# Side-chain changes in a minibinder against a SnoaL-like protein

The target was a SnoaL-like domain-containing protein from the Terrabacteria group.

Target sequence: MSVNLEIFYAYNNGLITGDFPAVFETMADDIIWHQPGQHSNSGTVVGKEALGAHLAQFSEKTNGTFKVLTNWVSENIDLVAANVTFVGTRPDGEELNMNGIDLFRMDDGKIKEVWLFSSDQAVEDAFWG

Starting binder: SEKQLEWYKETAETLRKLAKERGMLEDYEKAKRGEGDIEIFVISAPLMKAEEQIEKLEKELAQ

In silico complex, binder last:
Amino acid sequence: MSVNLEIFYAYNNGLITGDFPAVFETMADDIIWHQPGQHSNSGTVVGKEALGAHLAQFSEKTNGTFKVLTNWVSENIDLVAANVTFVGTRPDGEELNMNGIDLFRMDDGKIKEVWLFSSDQAVEDAFWG
Amino acid sequence: SEKQLEWYKETAETLRKLAKERGMLEDYEKAKRGEGDIEIFVISAPLMKAEEQIEKLEKELAQ
Repeated sequence: MSVNLEIFYAYNNGLITGDFPAVFETMADDIIWHQPGQHSNSGTVVGKEALGAHLAQFSEKTNGTFKVLTNWVSENIDLVAANVTFVGTRPDGEELNMNGIDLFRMDDGKIKEVWLFSSDQAVEDAFWG
Repeated sequence: SEKQLEWYKETAETLRKLAKERGMLEDYEKAKRGEGDIEIFVISAPLMKAEEQIEKLEKELAQ
């Protein structure tokens, strides 16, 4: 397994288990995170502190039920693309279950830049509000 | 929305540049034409998604 895939799986496992120190260890200090859409959490976030606050909002909005499940992953040079399913339930009982692609640019064994792509951005926008 | 369209345009421009720098741009253009075996290429699927969203949003905004 390549170094970049090991970093991706460490990132993904840290998110699944709620081990945020492990998640941040996989990232560059100046990580760039591009959140698409027209919802309250949309936008570009830079740096681990801001990203930590950003990621926490998804968990808070779903009472800790939000999960990103990796279906399969592919690597080429310094890019990693993961086919994912993301799921979550709002406090009012509304559910999200959606496919997407997460694209990671690696730099010196760390995640440096991330782009997210949802199969239906309008549905995701409505879910996050 | 116009903000969403701008995001996908900037993203597509960035991903095309990344693809060109890594020698992936020809593979992407082949995938768009339906040539070669279908496979998720690391850059091709994200870039195709961004370009599809641009087309969809431009159509919606033109109404």

All structures, and all gains, losses or ties in affinity, were computed rather than measured.

## Trial 1: K3E and M24A

With K3E and M24A, predicted affinity was lower than for the starting design, which remained the incumbent. Binder Met24, in helix 2, had rested against target Asn76, Ile77 and Leu79, whereas alanine made no consistent contact. In helix 1, Glu3 only grazed target Gln38, and Lys3 had lacked a regular partner. Losing methionine's nonpolar reach was the likelier cause, although neither change was tested alone.

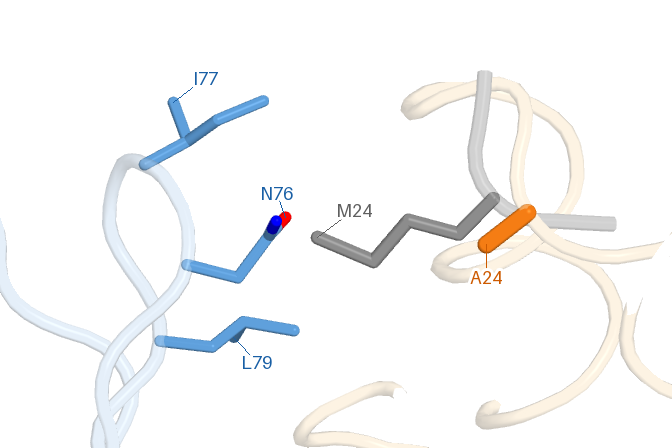
M24A beside target Asn76, Ile77 and Leu79, with the old side chain gray, the new one orange and target residues blue. These views use one predicted model apiece and draw its polar contacts as dashes; some don't hold up in repeat predictions, and the text doesn't count them.

## Trial 2: P46Y

P46Y gave much lower predicted affinity. Binder Pro46, in helix 3, had sat against the hydrophobic strand residues Ile101, Leu103 and Phe117 of the target. The variant could not be placed reliably, possibly because tyrosine was too large for this spot.

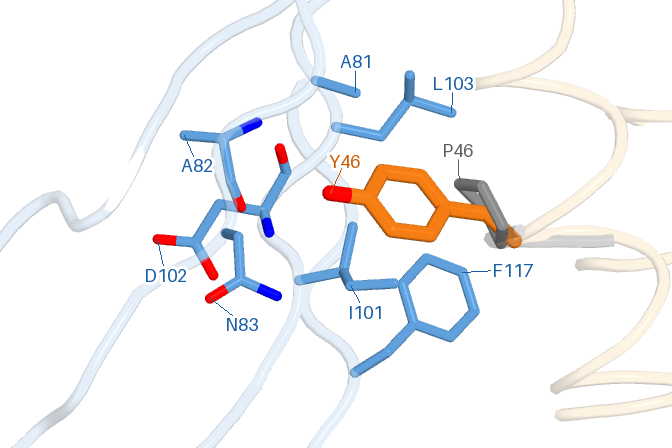
P46Y overlaid on the earlier pose, near target Ile101, Leu103 and Phe117.

## Trial 3: L18S and K49S

Predicted affinity was far lower after L18S and K49S. Binder Leu18, in helix 1, had contacted target Trp115. Binder Lys49, in helix 3, had lain against target Phe117 and hydrogen-bonded to the backbone of Ser118 and Ser119. No dependable binding mode emerged. Both serines probably left aromatic surface uncovered, but their effects could not be separated.

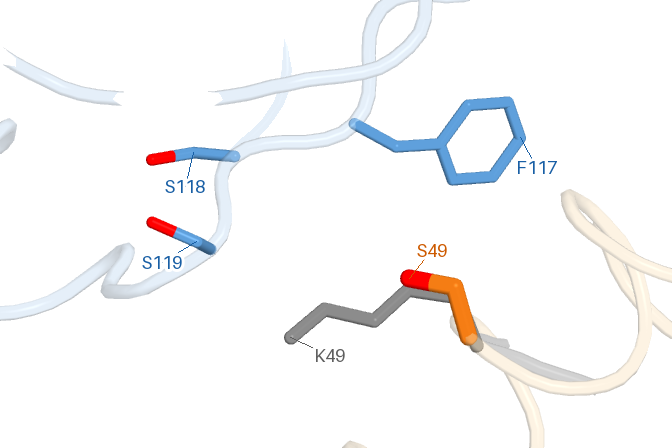
K49S with target Phe117, Ser118 and Ser119.

## Trial 4: Q4R and V42F

Together, Q4R and V42F led to lower predicted affinity. Binder Val42, in helix 3, had contacted target Ser74, Glu75, Asn76, Leu79 and Ala81, of which phenylalanine kept only Glu75 and Asn76. In helix 1, Arg4 retained glutamine's contact with target Gln38 but not Gly37, and binder Leu15 lost target Leu103. The rigid ring may have fitted poorly, though arginine could also have contributed.

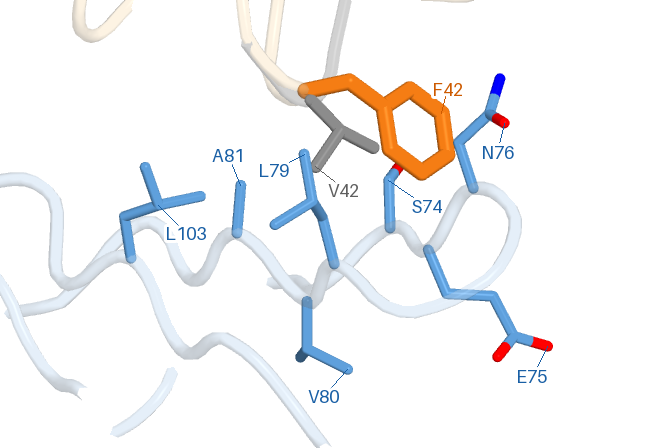
V42F among target residues including Ser74, Glu75, Asn76, Leu79 and Ala81.

## Trial 5: K3I and V42K

The variant carrying K3I and V42K had higher predicted affinity and became the incumbent. Binder Lys42 exchanged most of valine's partners for target Trp72 while keeping Ser74. Position 3 had no consistent target contact before or after.

Nearby, binder Glu39 gained a hydrogen bond to target Ser74, and binder Ile43 reached Glu75 and Asn76. Binder Met24, Pro46 and Lys49 lost their links to target Ile77, Phe117 and the Ser118 backbone, respectively. The pattern suggested that helix 3 had shifted, with lysine's long stem lying against the tryptophan, but neither change could be credited alone.

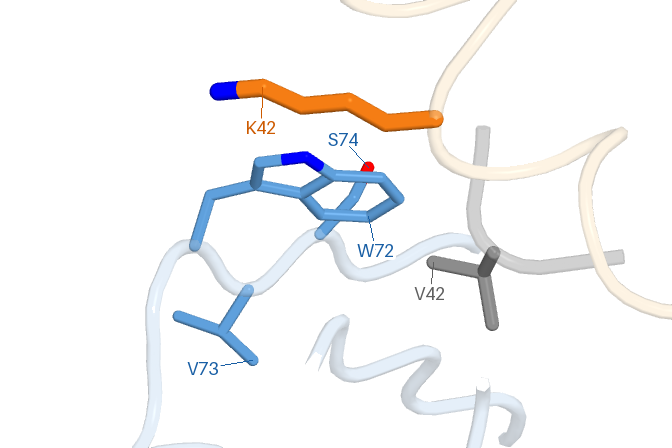
V42K beside target Trp72, Val73 and Ser74, with the old binder overlaid on the new pose.

## Trial 6: I38A

Against the new incumbent, I38A left predicted affinity much lower. Binder Ile38, in helix 3, had made no regular contact with the target, yet the alanine variant had no reliable placement. Interface contacts did not explain this; isoleucine may have supported the binder's own fold.

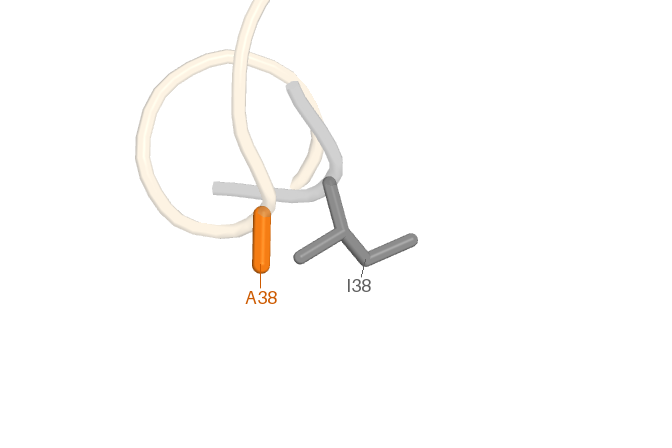
I38A overlaid on the earlier pose, with no target residue close enough to draw.

## Trial 7: A50I

Far lower predicted affinity followed A50I. Binder Ala50, in helix 3, had only brushed target Phe117, and the position of the isoleucine variant was uncertain. A larger, branched side chain may have crowded the helix's approach to the target.

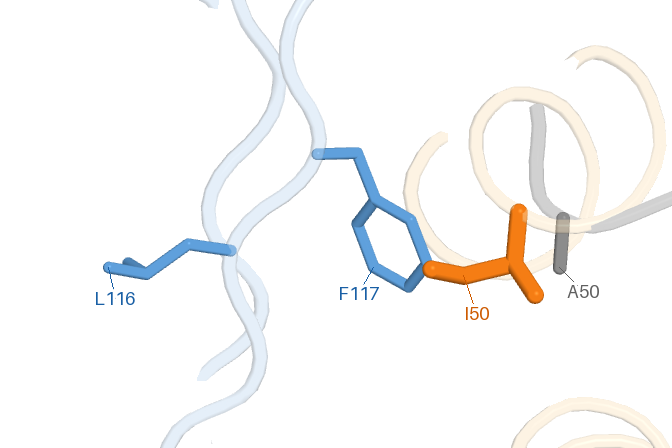
A50I overlaid on the earlier pose, near target Leu116 and Phe117.

## Trial 8: I43N

For I43N, predicted affinity was considerably lower. Binder Ile43, in helix 3, had leaned against target Glu75 and Asn76, close to Leu79, and asparagine yielded no trustworthy complex. Although those partners were polar, the site appeared to need nonpolar bulk. Asparagine's weak preference for helices may also have mattered.

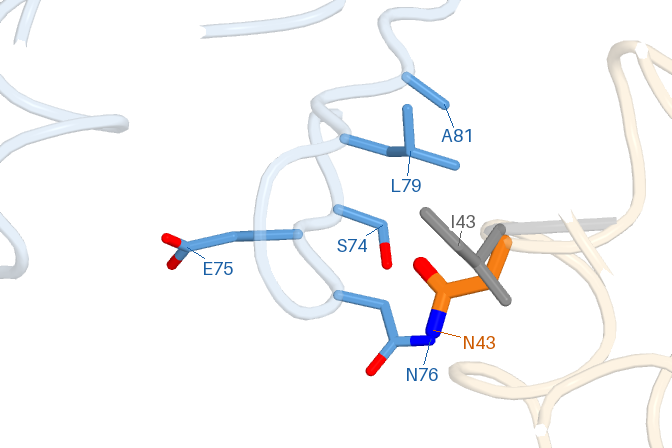
I43N overlaid on the earlier pose, near target Glu75, Asn76 and Leu79.

## Trial 9: E39L

E39L resulted in much lower predicted affinity. Binder Glu39, in helix 3, had hydrogen-bonded to target Ser74, and the leucine variant found no well-defined binding mode. Leucine's side chain could not accept a hydrogen bond, so this polar link may have helped locate the helix.

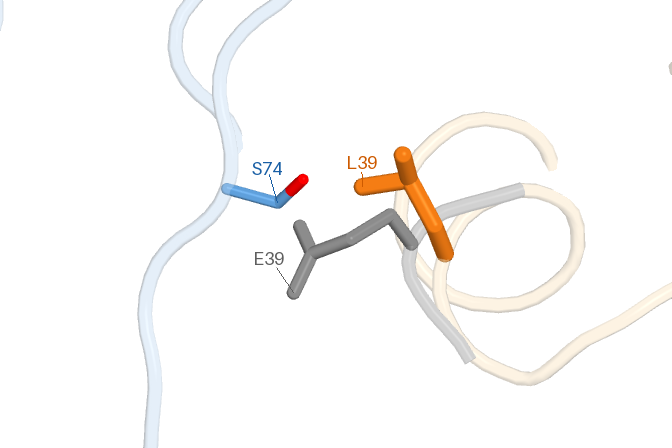
E39L beside target Ser74.

## Trial 10: Q4R and K56F

When Q4R was paired with K56F, predicted affinity was far lower. In the incumbent, binder Gln4 contacted target Gln38 and hydrogen-bonded to Asp125, while binder Lys56, late in helix 3, skimmed target Asp120. The variant could not be positioned with confidence. Phenylalanine was probably a poor neighbor for that acidic residue, but Q4R, again accompanied by another change, might have been responsible.

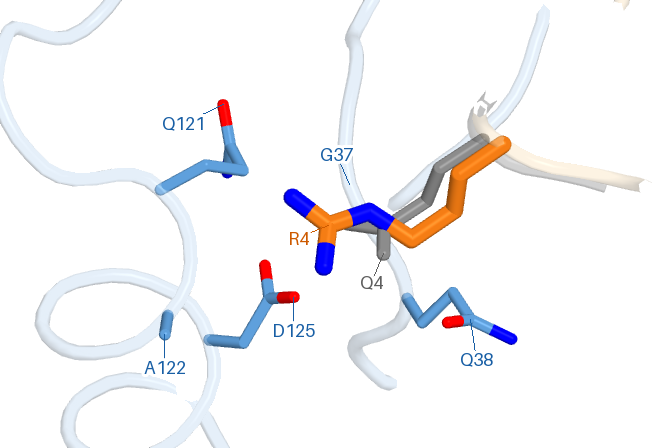
Q4R overlaid on the earlier pose, near target Gly37, Gln38 and Asp125.

## Trial 11: K49R

With K49R, predicted affinity was markedly lower. Binder Lys49 had rested against target Phe117, and the arginine variant lacked a credible placement. Keeping the positive charge was therefore insufficient. The broad, strongly hydrated guanidinium group may have been hard to accommodate beside the ring.

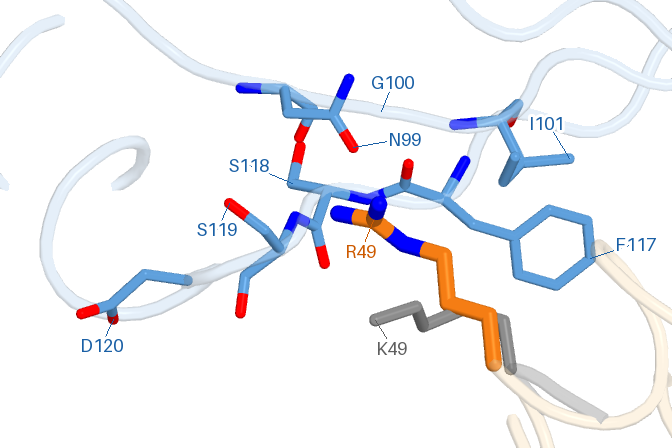
K49R overlaid on the earlier pose, near target Ile101, Phe117, Ser118 and Ser119.

## Trial 12: K49F

K49F gave much higher predicted affinity and was carried into the new incumbent. Binder Phe49 kept lysine's contact with target Phe117 and added Ser119. Binder Pro46 regained target Phe117, and binder Leu18 reached target Arg105. An uncharged ring probably covered this surface without the cost of stripping water from a charge, a reading consistent with the arginine result.

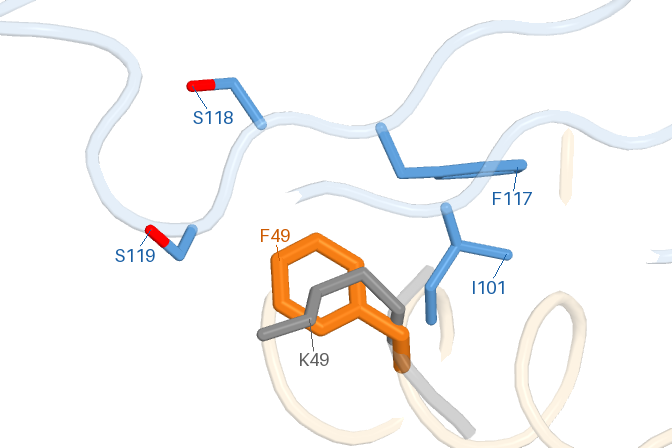
K49F with target Ile101, Phe117, Ser118 and Ser119.

## Trial 13: L15Y

Predicted affinity for L15Y was far lower than for the Phe49 incumbent. Binder Leu15, in helix 1, had contacted target Leu103 and Trp115; tyrosine kept Leu103 but traded Trp115 for Leu79.

Binder Thr14 gained target Trp115, binder Leu18 swapped Arg105 for Leu79, and binder Gln4 formed a hydrogen bond to Asp125. Binder Trp7, however, lost target Phe117. These rearrangements suggested that the bulkier ring pushed helix 1 into a poorer fit.

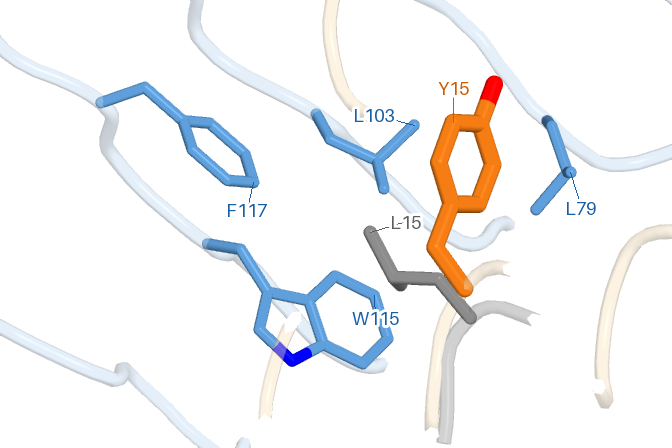
L15Y among target Leu79, Leu103, Trp115 and Phe117.

## Trial 14: P46S

P46S also produced much lower predicted affinity. Binder Pro46 had nestled against target Ala81, Ile101, Leu103 and Phe117, while serine reached only Leu103 and Phe117. Serine probably underfilled the site and brought a hydroxyl into hydrophobic surroundings. Together with the tyrosine result, this pointed to a need for a compact, nonpolar residue.

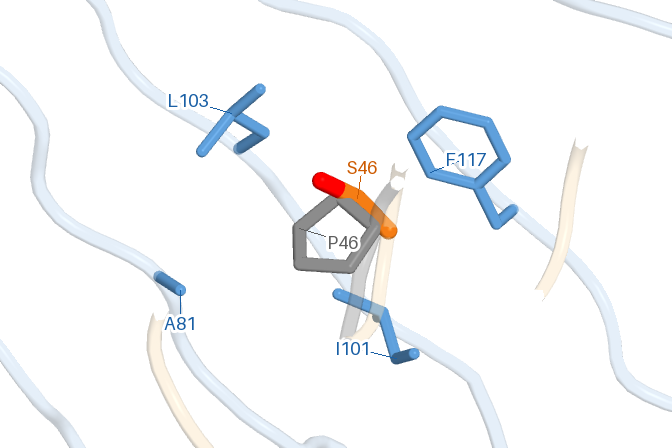
P46S with target Ala81, Ile101, Leu103 and Phe117.

## Trial 15: K42M

After K42M, predicted affinity was lower. Binder Met42 preserved lysine's contacts with target Trp72 and Ser74 and extended to Ala81, Ala82, Asn83 and Ile101. Binder Glu39 and Ile43 settled against target Ser74, but binder Pro46 lost Ala81. The wider contact did not explain the decline. Methionine may have intruded on proline's site, or lysine's charge may have suited the acidic target and the Trp72 ring.

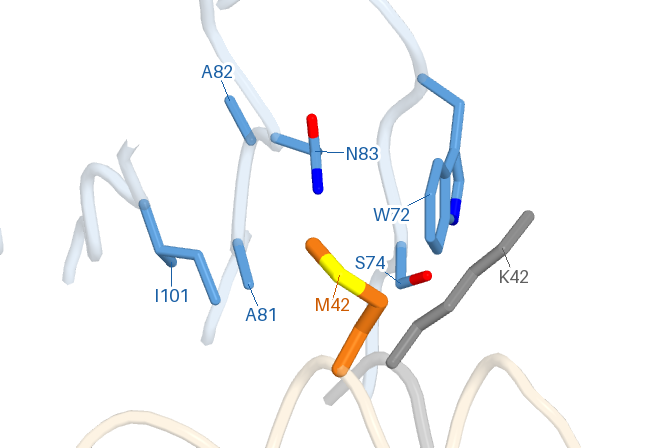
K42M with target Trp72, Ser74, Ala81, Ala82, Asn83 and Ile101.

## Trial 16: L18K

The L18K variant showed far lower predicted affinity. Binder Leu18 had lain against target Arg105 and Trp115, and with lysine the complex was no longer reliably defined. Lysine probably covered the tryptophan less well and may have been repelled by the arginine. The earlier serine variant, though not a single change, was also consistent with a hydrophobic preference.

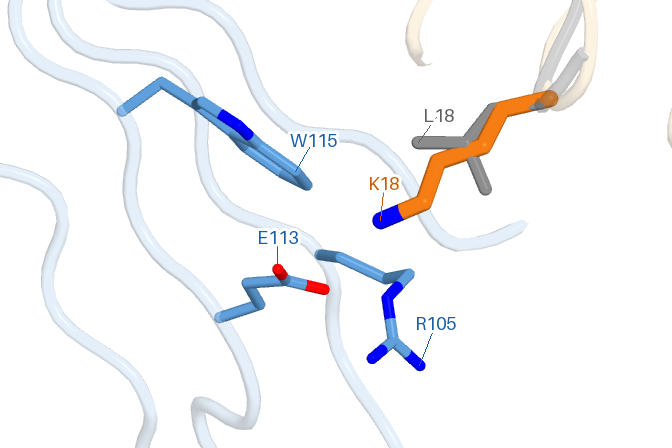
L18K overlaid on the earlier pose, near target Arg105, Glu113 and Trp115.

## Trial 17: Y8F

Y8F led to substantially lower predicted affinity. Binder Tyr8, in helix 1, had made only glancing contact with target Phe117 and Gln121, yet removing its hydroxyl left the binding mode unresolved. These slight contacts did not account for so large an effect.

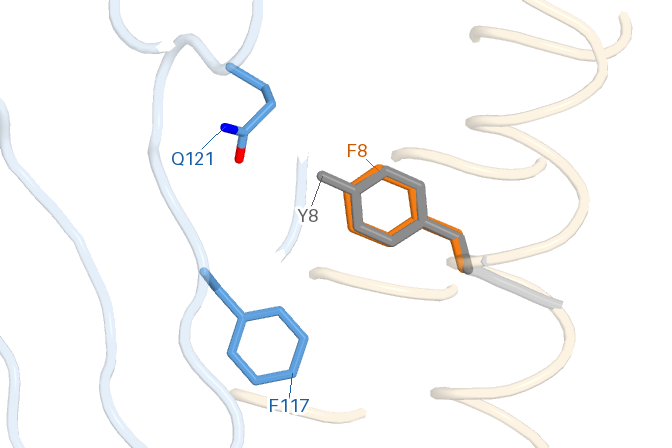
Y8F overlaid on the earlier pose, near target Phe117 and Gln121.

## Final design and target preferences

The best design came from trial 12 and carried K3I, V42K and K49F. Its interface was modelled with confidence, and its predicted affinity was much higher than that of the starting binder.

Final binder: SEIQLEWYKETAETLRKLAKERGMLEDYEKAKRGEGDIEIFKISAPLMFAEEQIEKLEKELAQ

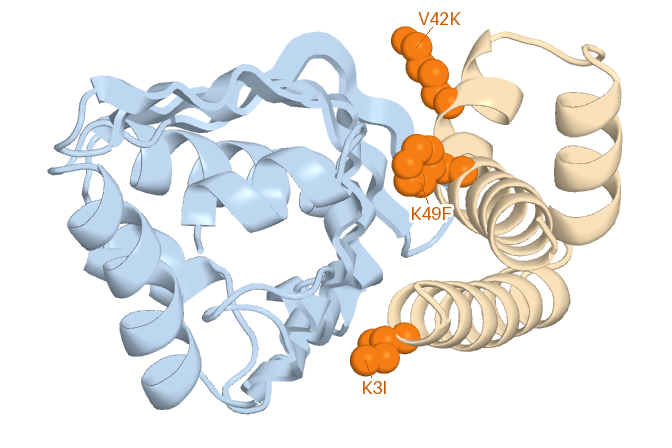
The final complex, with the target pale blue, the binder pale orange and side chains that differ from the start as orange spheres.

The predictions favored close nonpolar coverage of the target's strands. Binder Phe49, against target Phe117 and Ser119, gave the clearest gain. Compact Pro46 suited target Ala81, Ile101, Leu103 and Phe117, while leucines at binder positions 15 and 18 suited the surface around Trp115. Binder Ile43 and, less certainly, Met24 supplied nonpolar bulk near target Asn76 and Leu79. Binder Trp7 and Thr11 also covered target Phe117 but were never varied.

Around this center, the predictions favored a hydrogen-bond acceptor at binder position 39 for target Ser74, and lysine over methionine at position 42 beside Trp72. Binder Gln4 hydrogen-bonded to the backbone of target Gly37, and the untested binder Arg22 formed a salt bridge with Asp78.

The predictions disfavored added bulk at binder positions 15, 46 and 50, polar replacements at 18, 43 and 46, and arginine at 49. They also favored retaining binder Tyr8 and Ile38, despite their having little or no contact with the target.